The starting design is an 81-residue minibinder whose two helices lie across its target, the hydrogenase 2 maturation endopeptidase from Bacteroidales.

Target sequence: MKDILILGIGNLVLKDEGVGIHIIHRLEQMQLPEGVDILDGGTGGIFLIGTLQQYRHIIMIDATLDSLPPGTVRRIKPRFSIDYPLLLSAHEIGLKDMIDAMILQDNIPDIELIVVTAKDIQEIGMELSPDVKKSMNNIIELIYDIINEIRCKQLNFGREIMYRVKP

Starting binder: SDENEELREIYRRQRREQYARNREERRRIVDEMSESIESEEEREALRRFIERFQDFMERMQRQDKRVERMFEEAEEEERRQ

Computed backbone of the complex, before any changes:
Amino acid sequence: MKDILILGIGNLVLKDEGVGIHIIHRLEQMQLPEGVDILDGGTGGIFLIGTLQQYRHIIMIDATLDSLPPGTVRRIKPRFSIDYPLLLSAHEIGLKDMIDAMILQDNIPDIELIVVTAKDIQEIGMELSPDVKKSMNNIIELIYDIINEIRCKQLNFGREIMYRVKP
Amino acid sequence: SDENEELREIYRRQRREQYARNREERRRIVDEMSESIESEEEREALRRFIERFQDFMERMQRQDKRVERMFEEAEEEERRQ
């Protein structure tokens, strides 16, 4: 059983819908803590179930369309009840379906979602809008906060083991 | 433009891979769920998964149409110049 997967979801050819993939590309340029893997999941989907089930912890990054300002970053713990997935995806990934299937298999990892509010006008292109581009450092900081929380809960003897990143 | 054609190929390559992987994963999950069914609730969950998978594949196809229209519109916009 592997420990932590950082999974980026997005559509790289549709500007802000690619933010999850851009985060993965940025992380590829950084030194990650031991036991942390990263994955460019493309536009996502049910094909990811087998991969996700190899890890204890998943940190997923995706864009969303909601009424908040573009570039808003939120951390969400997915609920296994009926209302949750409608708030999470601009990419129509079957998150509720994936979670339901993994629960029925009695094999569901611990999932954290980071969602980034995209600009509501979609265009062809790989460049992020200014507000979403500005949020990338906040997203990376939040990822590391979540990693630190996971490591503290693992009761590592001498909680002084703290991973630091200097971008 | 050449840039738009590169983006179109990136998208199409990703989608071809995703369709193949989604079909393979569906087979794996259905097989695993079918082997472990002991209750009507579990049987209903399998039926719901199959229905949701079909719905998900339809959503993927709708997304493909939307993205292709966006590429077509971008080419049309270039021609108006």
């Amino acid at each position: 059983m592997k420990d932590i997967l950082i999974l980026g979801i997005g559509n790289l050819v549709l500007k802000d819908e690619g933010v999850g993939i851009h985060i993965i590309h940025r992380l590829e340029q950084m030194q990650l803590p031991e036991g942390v893997d990263i994955l460019d999941g493309g536009t996502g989907g049910i094909f990811l179930i087998g991969t996700l089930q190899q890890y204890r912890h998943i940190i997923m990054i995706d864009a969303t369309l909601d009424s908040l300002p573009p570039g808003t970053v939120r951390r969400i713990k997915p609920r296994f009840s009926i209302d949750y997935p409608l708030l999470l995806s601009a990419h129509e990934i079957g998150l509720k379906d994936m979670i339901d299937a993994m629960i029925l298999q009695d094999n569901i990892p611990d999932i954290e979602l980071i969602v980034v509010t995209a600009k509501d006008i979609q265009e062809i292109g790989m460049e992020l809008s200014p507000d979403v581009k500005k949020s990338m450092n906040n997203i990376i900081e939040l990822i590391y906060d979540i990693i630190n929380e996971i490591r503290c809960k693992q009761l590592n003897f001498g909680r002084e083991i703290m991973y630091r990143v200097k971008p | 433009s050449d840039e738009n054609e590169e983006l179109r190929e990136i998208y199409r390559r990703q989608r071809r891979e995703q369709y193949a992987r989604n079909r393979e994963e569906r087979r794996r999950i259905v097989d695993e769920m079918s082997e472990s069914i002991e209750s009507e609730e579990e049987r209903e969950a399998l039926r719901r998964f199959i229905e949701r998978f079909q719905d998900f594949m339809e959503r993927m196809q709708r997304q493909d149409k939307r993205v292709e229209r966006m590429f077509e519109e971008a080419e049309e916009e270039e021609r108006r110049q």

All structures and outcomes here are computed, so they are plausible predictions that no measurement has checked.

The binder's first helix runs from target V13 and M126, past the loop carrying T43, to the target's hydrophobic I46, F47 and I49. The second returns from target L104 and A101, passes the acidic D100 and D97, and ends against target L14 and I124.

Trial 1 makes the mutation A45R in the second helix, where alanine rests against target L104. Predicted affinity rises, and the variant becomes the working design. Arginine keeps the contact and binder R48 joins it, so the gain may come from long side chains covering the leucine more fully.

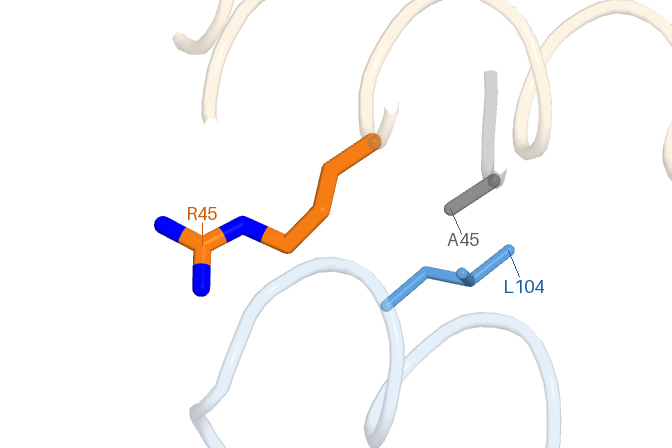
A45R beside target L104, with the old side chain gray, the new one orange and the target residue blue. In every panel, a dashed line is a polar contact in that particular model; a bond that most other predictions lack is treated as absent in the text.

Trial 2 combines Q18K and F56W. Binder Q18 hydrogen-bonds to target T43 and touches F47, while binder F56 lies on target G45, I46 and D97. The pair comes out behind in the prediction. Lysine preserves the glutamine's contacts, but tryptophan trades target I46 for I93. The larger ring may fit less well, though neither mutation is tested alone.

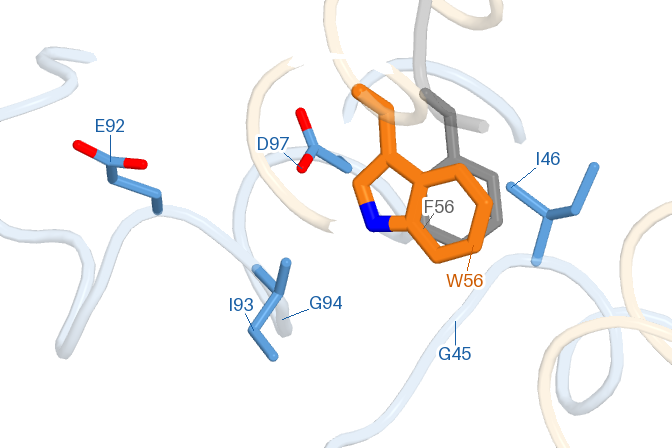
F56W among target G45, I46, I93 and D97.

Trial 3 pairs F53L, at a ring touching target I46, with A74Y, at a position with no lasting contact. The result is a predicted loss. Leucine reaches target I46 and F47 and tyrosine finds I124, but the binder shifts and its Q18 loses the hydrogen bond to target T43. The added packing apparently does not repay the disturbance.

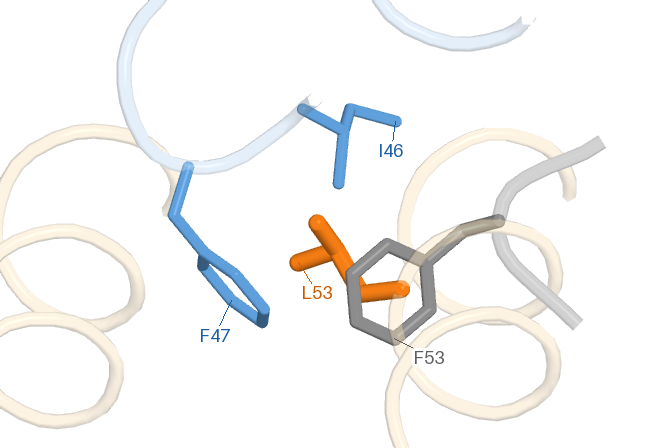
F53L beside target I46 and F47.

Trial 4 introduces E25K and Q63P. Binder E25 lies against target I46 and F47 and hydrogen-bonds to the G50 backbone, while binder Q63 touches target I93. Predicted affinity falls sharply, and the binder can no longer be placed reliably. Either mutation could be responsible: lysine cannot accept a hydrogen bond, and proline tends to break helices.

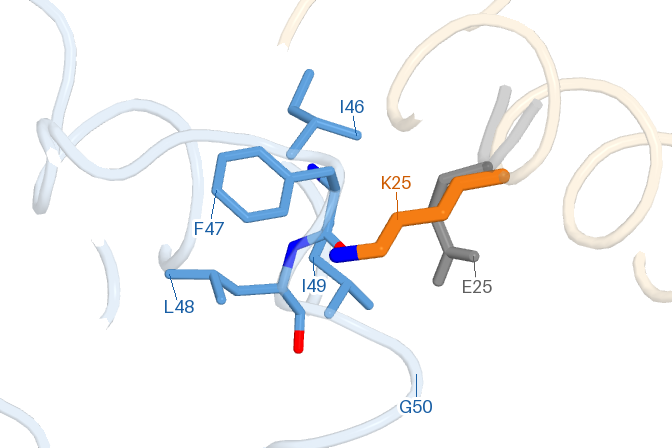
E25K overlaid on the working design's pose, near target I46, F47 and G50.

Trial 5 alters the second helix with R52N, F53L, V67A and F71L. The arginine forms a salt bridge with target D100 close to K96, the phenylalanines meet target I46 and I124, and the valine grazes target N11 and L14. The set is computed to be strongly unfavorable. No dependable arrangement emerges, perhaps because shrinking all four side chains removes support along the whole helix.

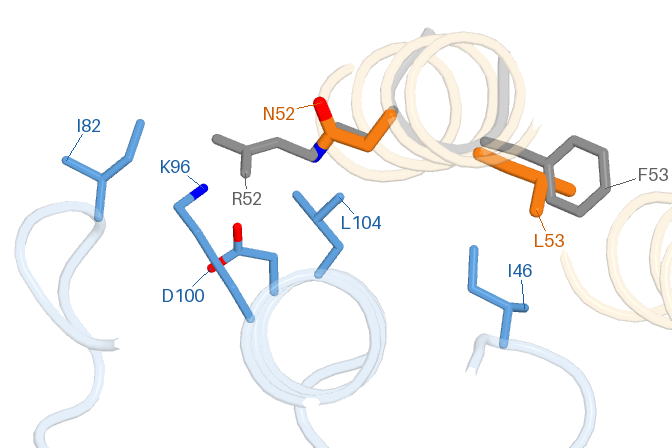
R52N and F53L overlaid on the working design's pose, near target I46, K96 and D100.

Trial 6 brings together R28N, I29V, F56A and V67H. Binder R28 brushes target G50 and Q53, and binder I29 sits against target I49 and Q105. The phenylalanine covers target G45, I46 and D97, and the valine lightly meets target N11 and L14. A large predicted loss follows. Histidine settles on target L14, but asparagine holds no contact, the new valine only skims target Q105, and alanine meets target F47 instead. Lost hydrophobic bulk at binder positions 29 and 56 is a plausible cause.

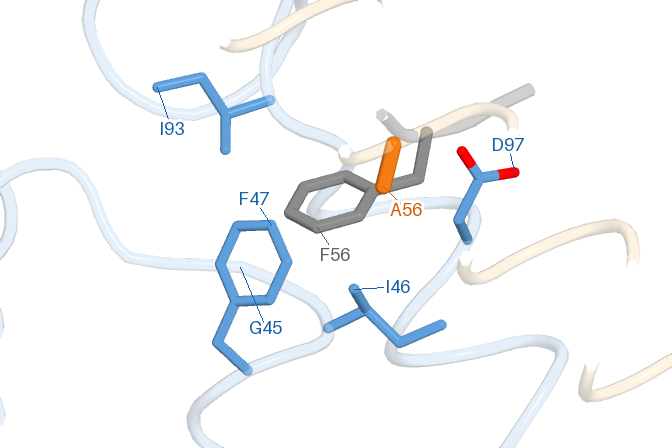
F56A with target G45, I46, F47, I93 and D97.

Trial 7 makes E25R, at the glutamate bonded to the target G50 backbone, and M60I, at a methionine touching target I93. This variant comes out far behind in the prediction. Isoleucine keeps its partner, whereas arginine retains only target F47, and the first helix loses contacts with target N11 and V13. As with lysine, a positive side chain may be a poor match at position 25, although a second mutation again clouds the comparison.

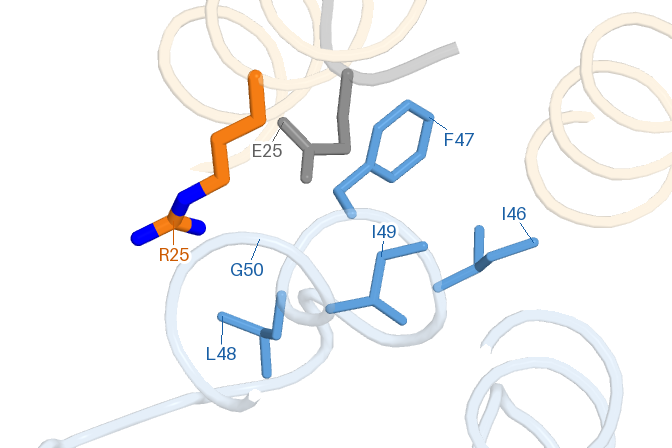
E25R beside the target stretch from I46 to G50.

Trial 8 changes the same glutamate alone, with E25Q, beside target I46, F47 and G50. Predicted affinity falls. Glutamine still touches both hydrophobic residues but loses the backbone hydrogen bond. Since the two side chains are nearly the same size, the charged carboxylate is probably the better acceptor here.

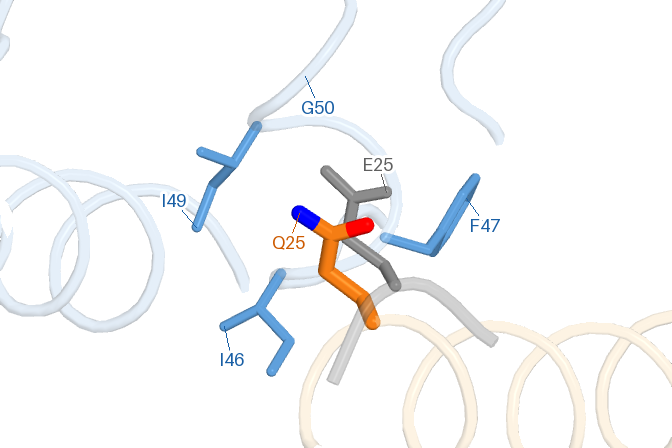
E25Q with target I46, F47, I49 and G50.

Trial 9 applies Y11D and R15Y to the first helix, where the tyrosine rests on target N11 and V13 and the arginine hydrogen-bonds to target T43. The predicted loss is large, and the model finds no convincing placement. Removing an aromatic surface and a hydrogen-bond donor together may leave this end of the helix unanchored.

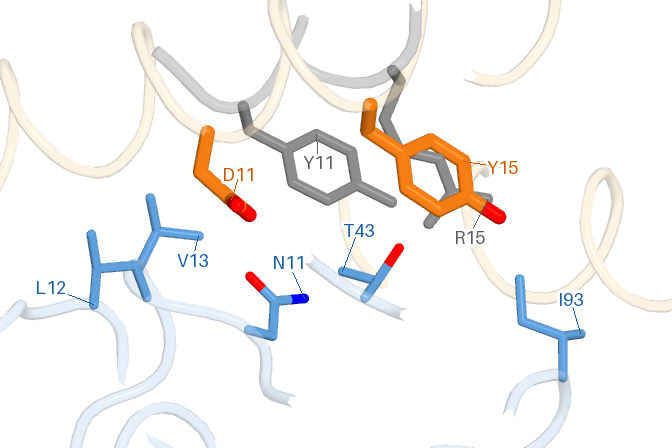
Y11D and R15Y overlaid on the working design's pose, near target N11, V13 and T43.

Trial 10 combines L7F, R52V, R59Q and R66S. The leucine contacts target V13 and M126. The three arginines make, in order, salt bridges to target D100 and D97 and a hydrogen bond to target Q122. Together the mutations are computed to be highly unfavorable. With the binder's position uncertain, there are no new contacts to interpret, but giving up so many polar partners at once may be the cost.

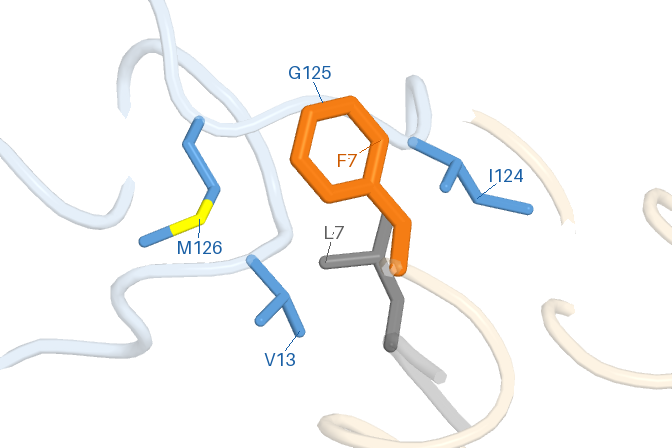
L7F near target V13, I124 and M126.

Trial 11 makes M33A, at a methionine in marginal contact with target L104 and Q105. It comes out behind in the prediction. Alanine does not reach the target, and binder R48 and R59 lose their packing against target L104 and I93, respectively. Methionine may support neighboring side chains, since its own contacts explain little.

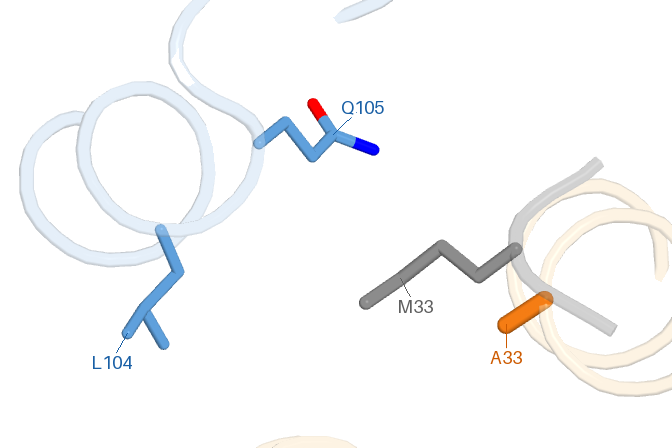
M33A beside target L104 and Q105.

Trial 12 tests I29Q, where isoleucine lies against target I49 and Q105. The mutation is computed to be unfavorable. Glutamine gains a hydrogen bond to target Q105 but leaves I49, suggesting that hydrophobic packing is worth more here than a polar bond that competes with water.

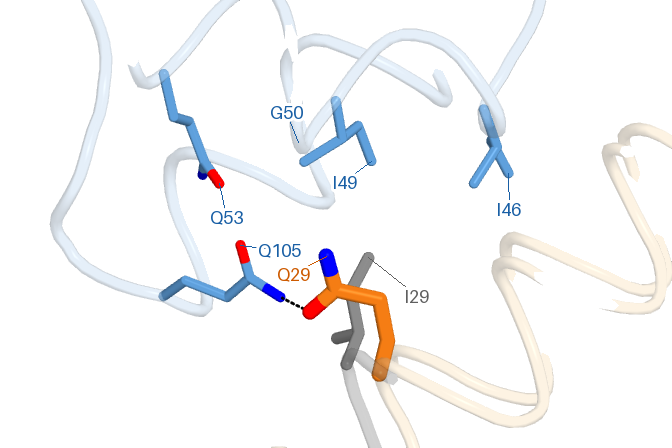
I29Q with target I46, I49 and Q105.

Trial 13 couples the reversion R45A, beside target L104, with R52L, at the arginine that pairs with target D100 near K96. The outcome is a predicted gain, and both mutations enter the working design. Alanine now only grazes target L104, while leucine lies against target D100 and A101. This variant differs from the start by R52L alone, so that mutation earns the credit. Nonpolar packing and relief from the like charge of target K96 probably outweigh the lost salt bridge.

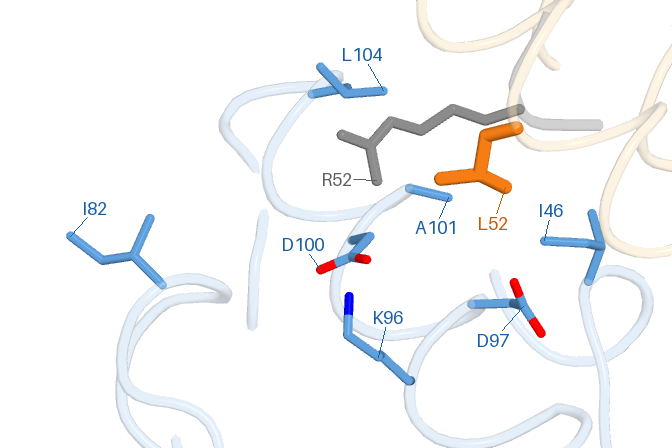
R52L among target K96, D97, D100 and A101.

Trial 14 makes Y11I, replacing the ring that lies on target N11 and V13. Predicted affinity falls steeply. Isoleucine holds only target V13. Hydrophobicity alone seems insufficient, and the position may need tyrosine's reach and flat face, a reading that also fits the variant containing Y11D.

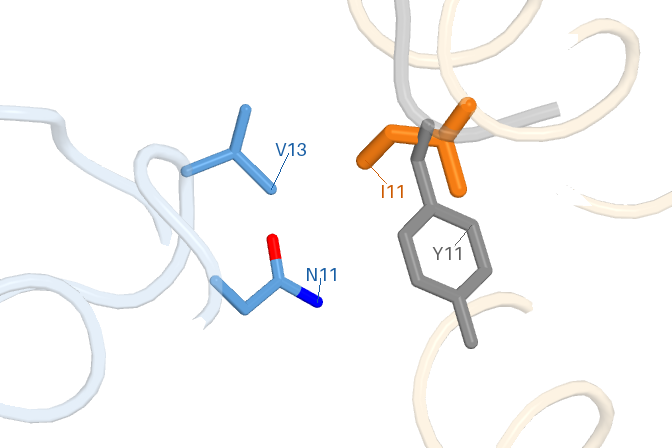
Y11I beside target N11 and V13.

Trial 15 introduces L7T, Q14R, F49I and M70R. In the first helix, the leucine touches target V13 and M126, and the glutamine skims target G42 and T43. In the second, the phenylalanine meets target A101, and the methionine lies on target L14 and Q122 through I124. The combination comes out ahead in the prediction and becomes the working design.

Threonine keeps the leucine's partners, and binder R14 reaches target L12 and forms a salt bridge with D40. Binder I49 spreads across target A101, L104 and Q105, while binder R70 hydrogen-bonds to the target Q122 backbone. The new polar bonds and broader packing could each contribute, but their shares cannot be separated.

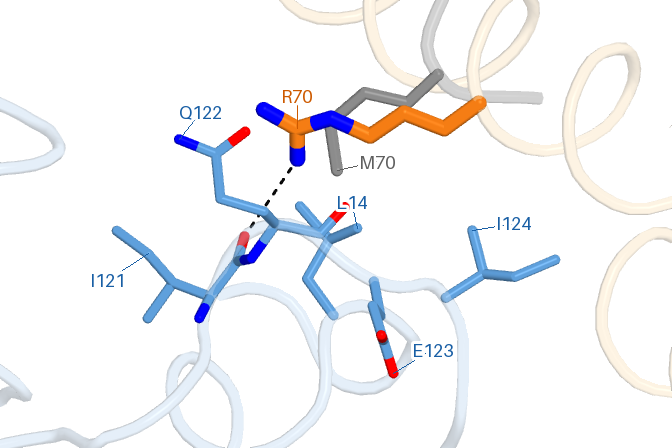
M70R with target L14 and the loop from I121 to I124.

Trial 16 makes R14Q, E25I, L52Q and F53R. In the working design, the arginine engages target L12 and D40, the glutamate touches target F47, the leucine meets target I46 and A101, and the phenylalanine covers target I46 and F47. The result is a heavy predicted loss, with no trustworthy pose. Likely contributors are the missing salt bridge and the polar groups placed against a hydrophobic patch.

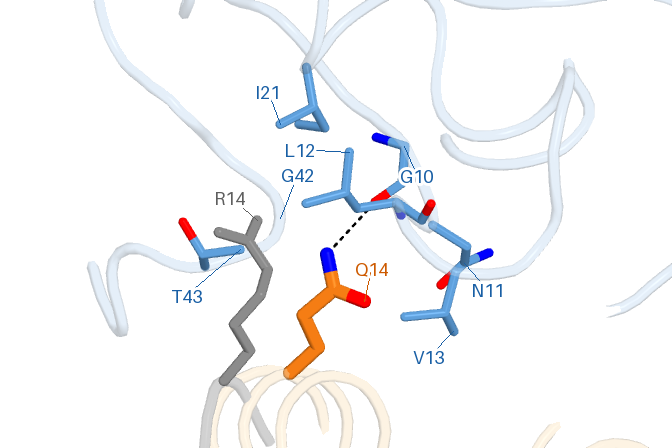
R14Q near target N11, L12, G42 and T43.

The best design overall is the one from trial 15, which carries L7T, Q14R, F49I, R52L and M70R and comes out far ahead of the start in the prediction.

Final binder: SDENEETREIYRRRRREQYARNREERRRIVDEMSESIESEEEREALRRIIELFQDFMERMQRQDKRVERRFEEAEEEERRQ

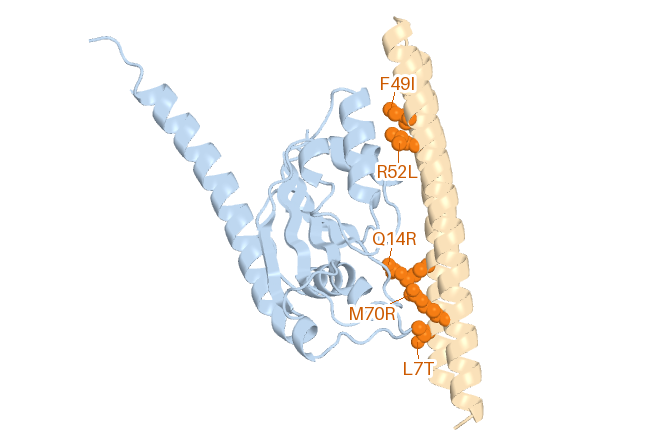
The final complex, with the target pale blue, the binder pale orange and the side chains that differ from the start as orange spheres.

The predictions favor a binder that surrounds target I46 and F47 with hydrophobic side chains and extends that cover toward target I49, A101 and L104. On the binder, aromatic F53 and F56 and aliphatic I29, I49 and L52 do this, with M33 at the edge. Tyrosine at binder position 11 is strongly preferred to isoleucine. Glutamate is the best residue tried at position 25, although its backbone hydrogen bond is absent from the final model.

Around this center, the favored design places arginines at binder positions 14, 59 and 70, facing target D40, D97 and the Q122 backbone, though none is tested alone. The predictions argue against positive charge near target K96, glutamine at binder position 29 and alanine at 33. Less certainly, because the evidence comes from combined mutations, they also discourage a positive residue at binder position 25 and replacing either phenylalanine at 53 or 56.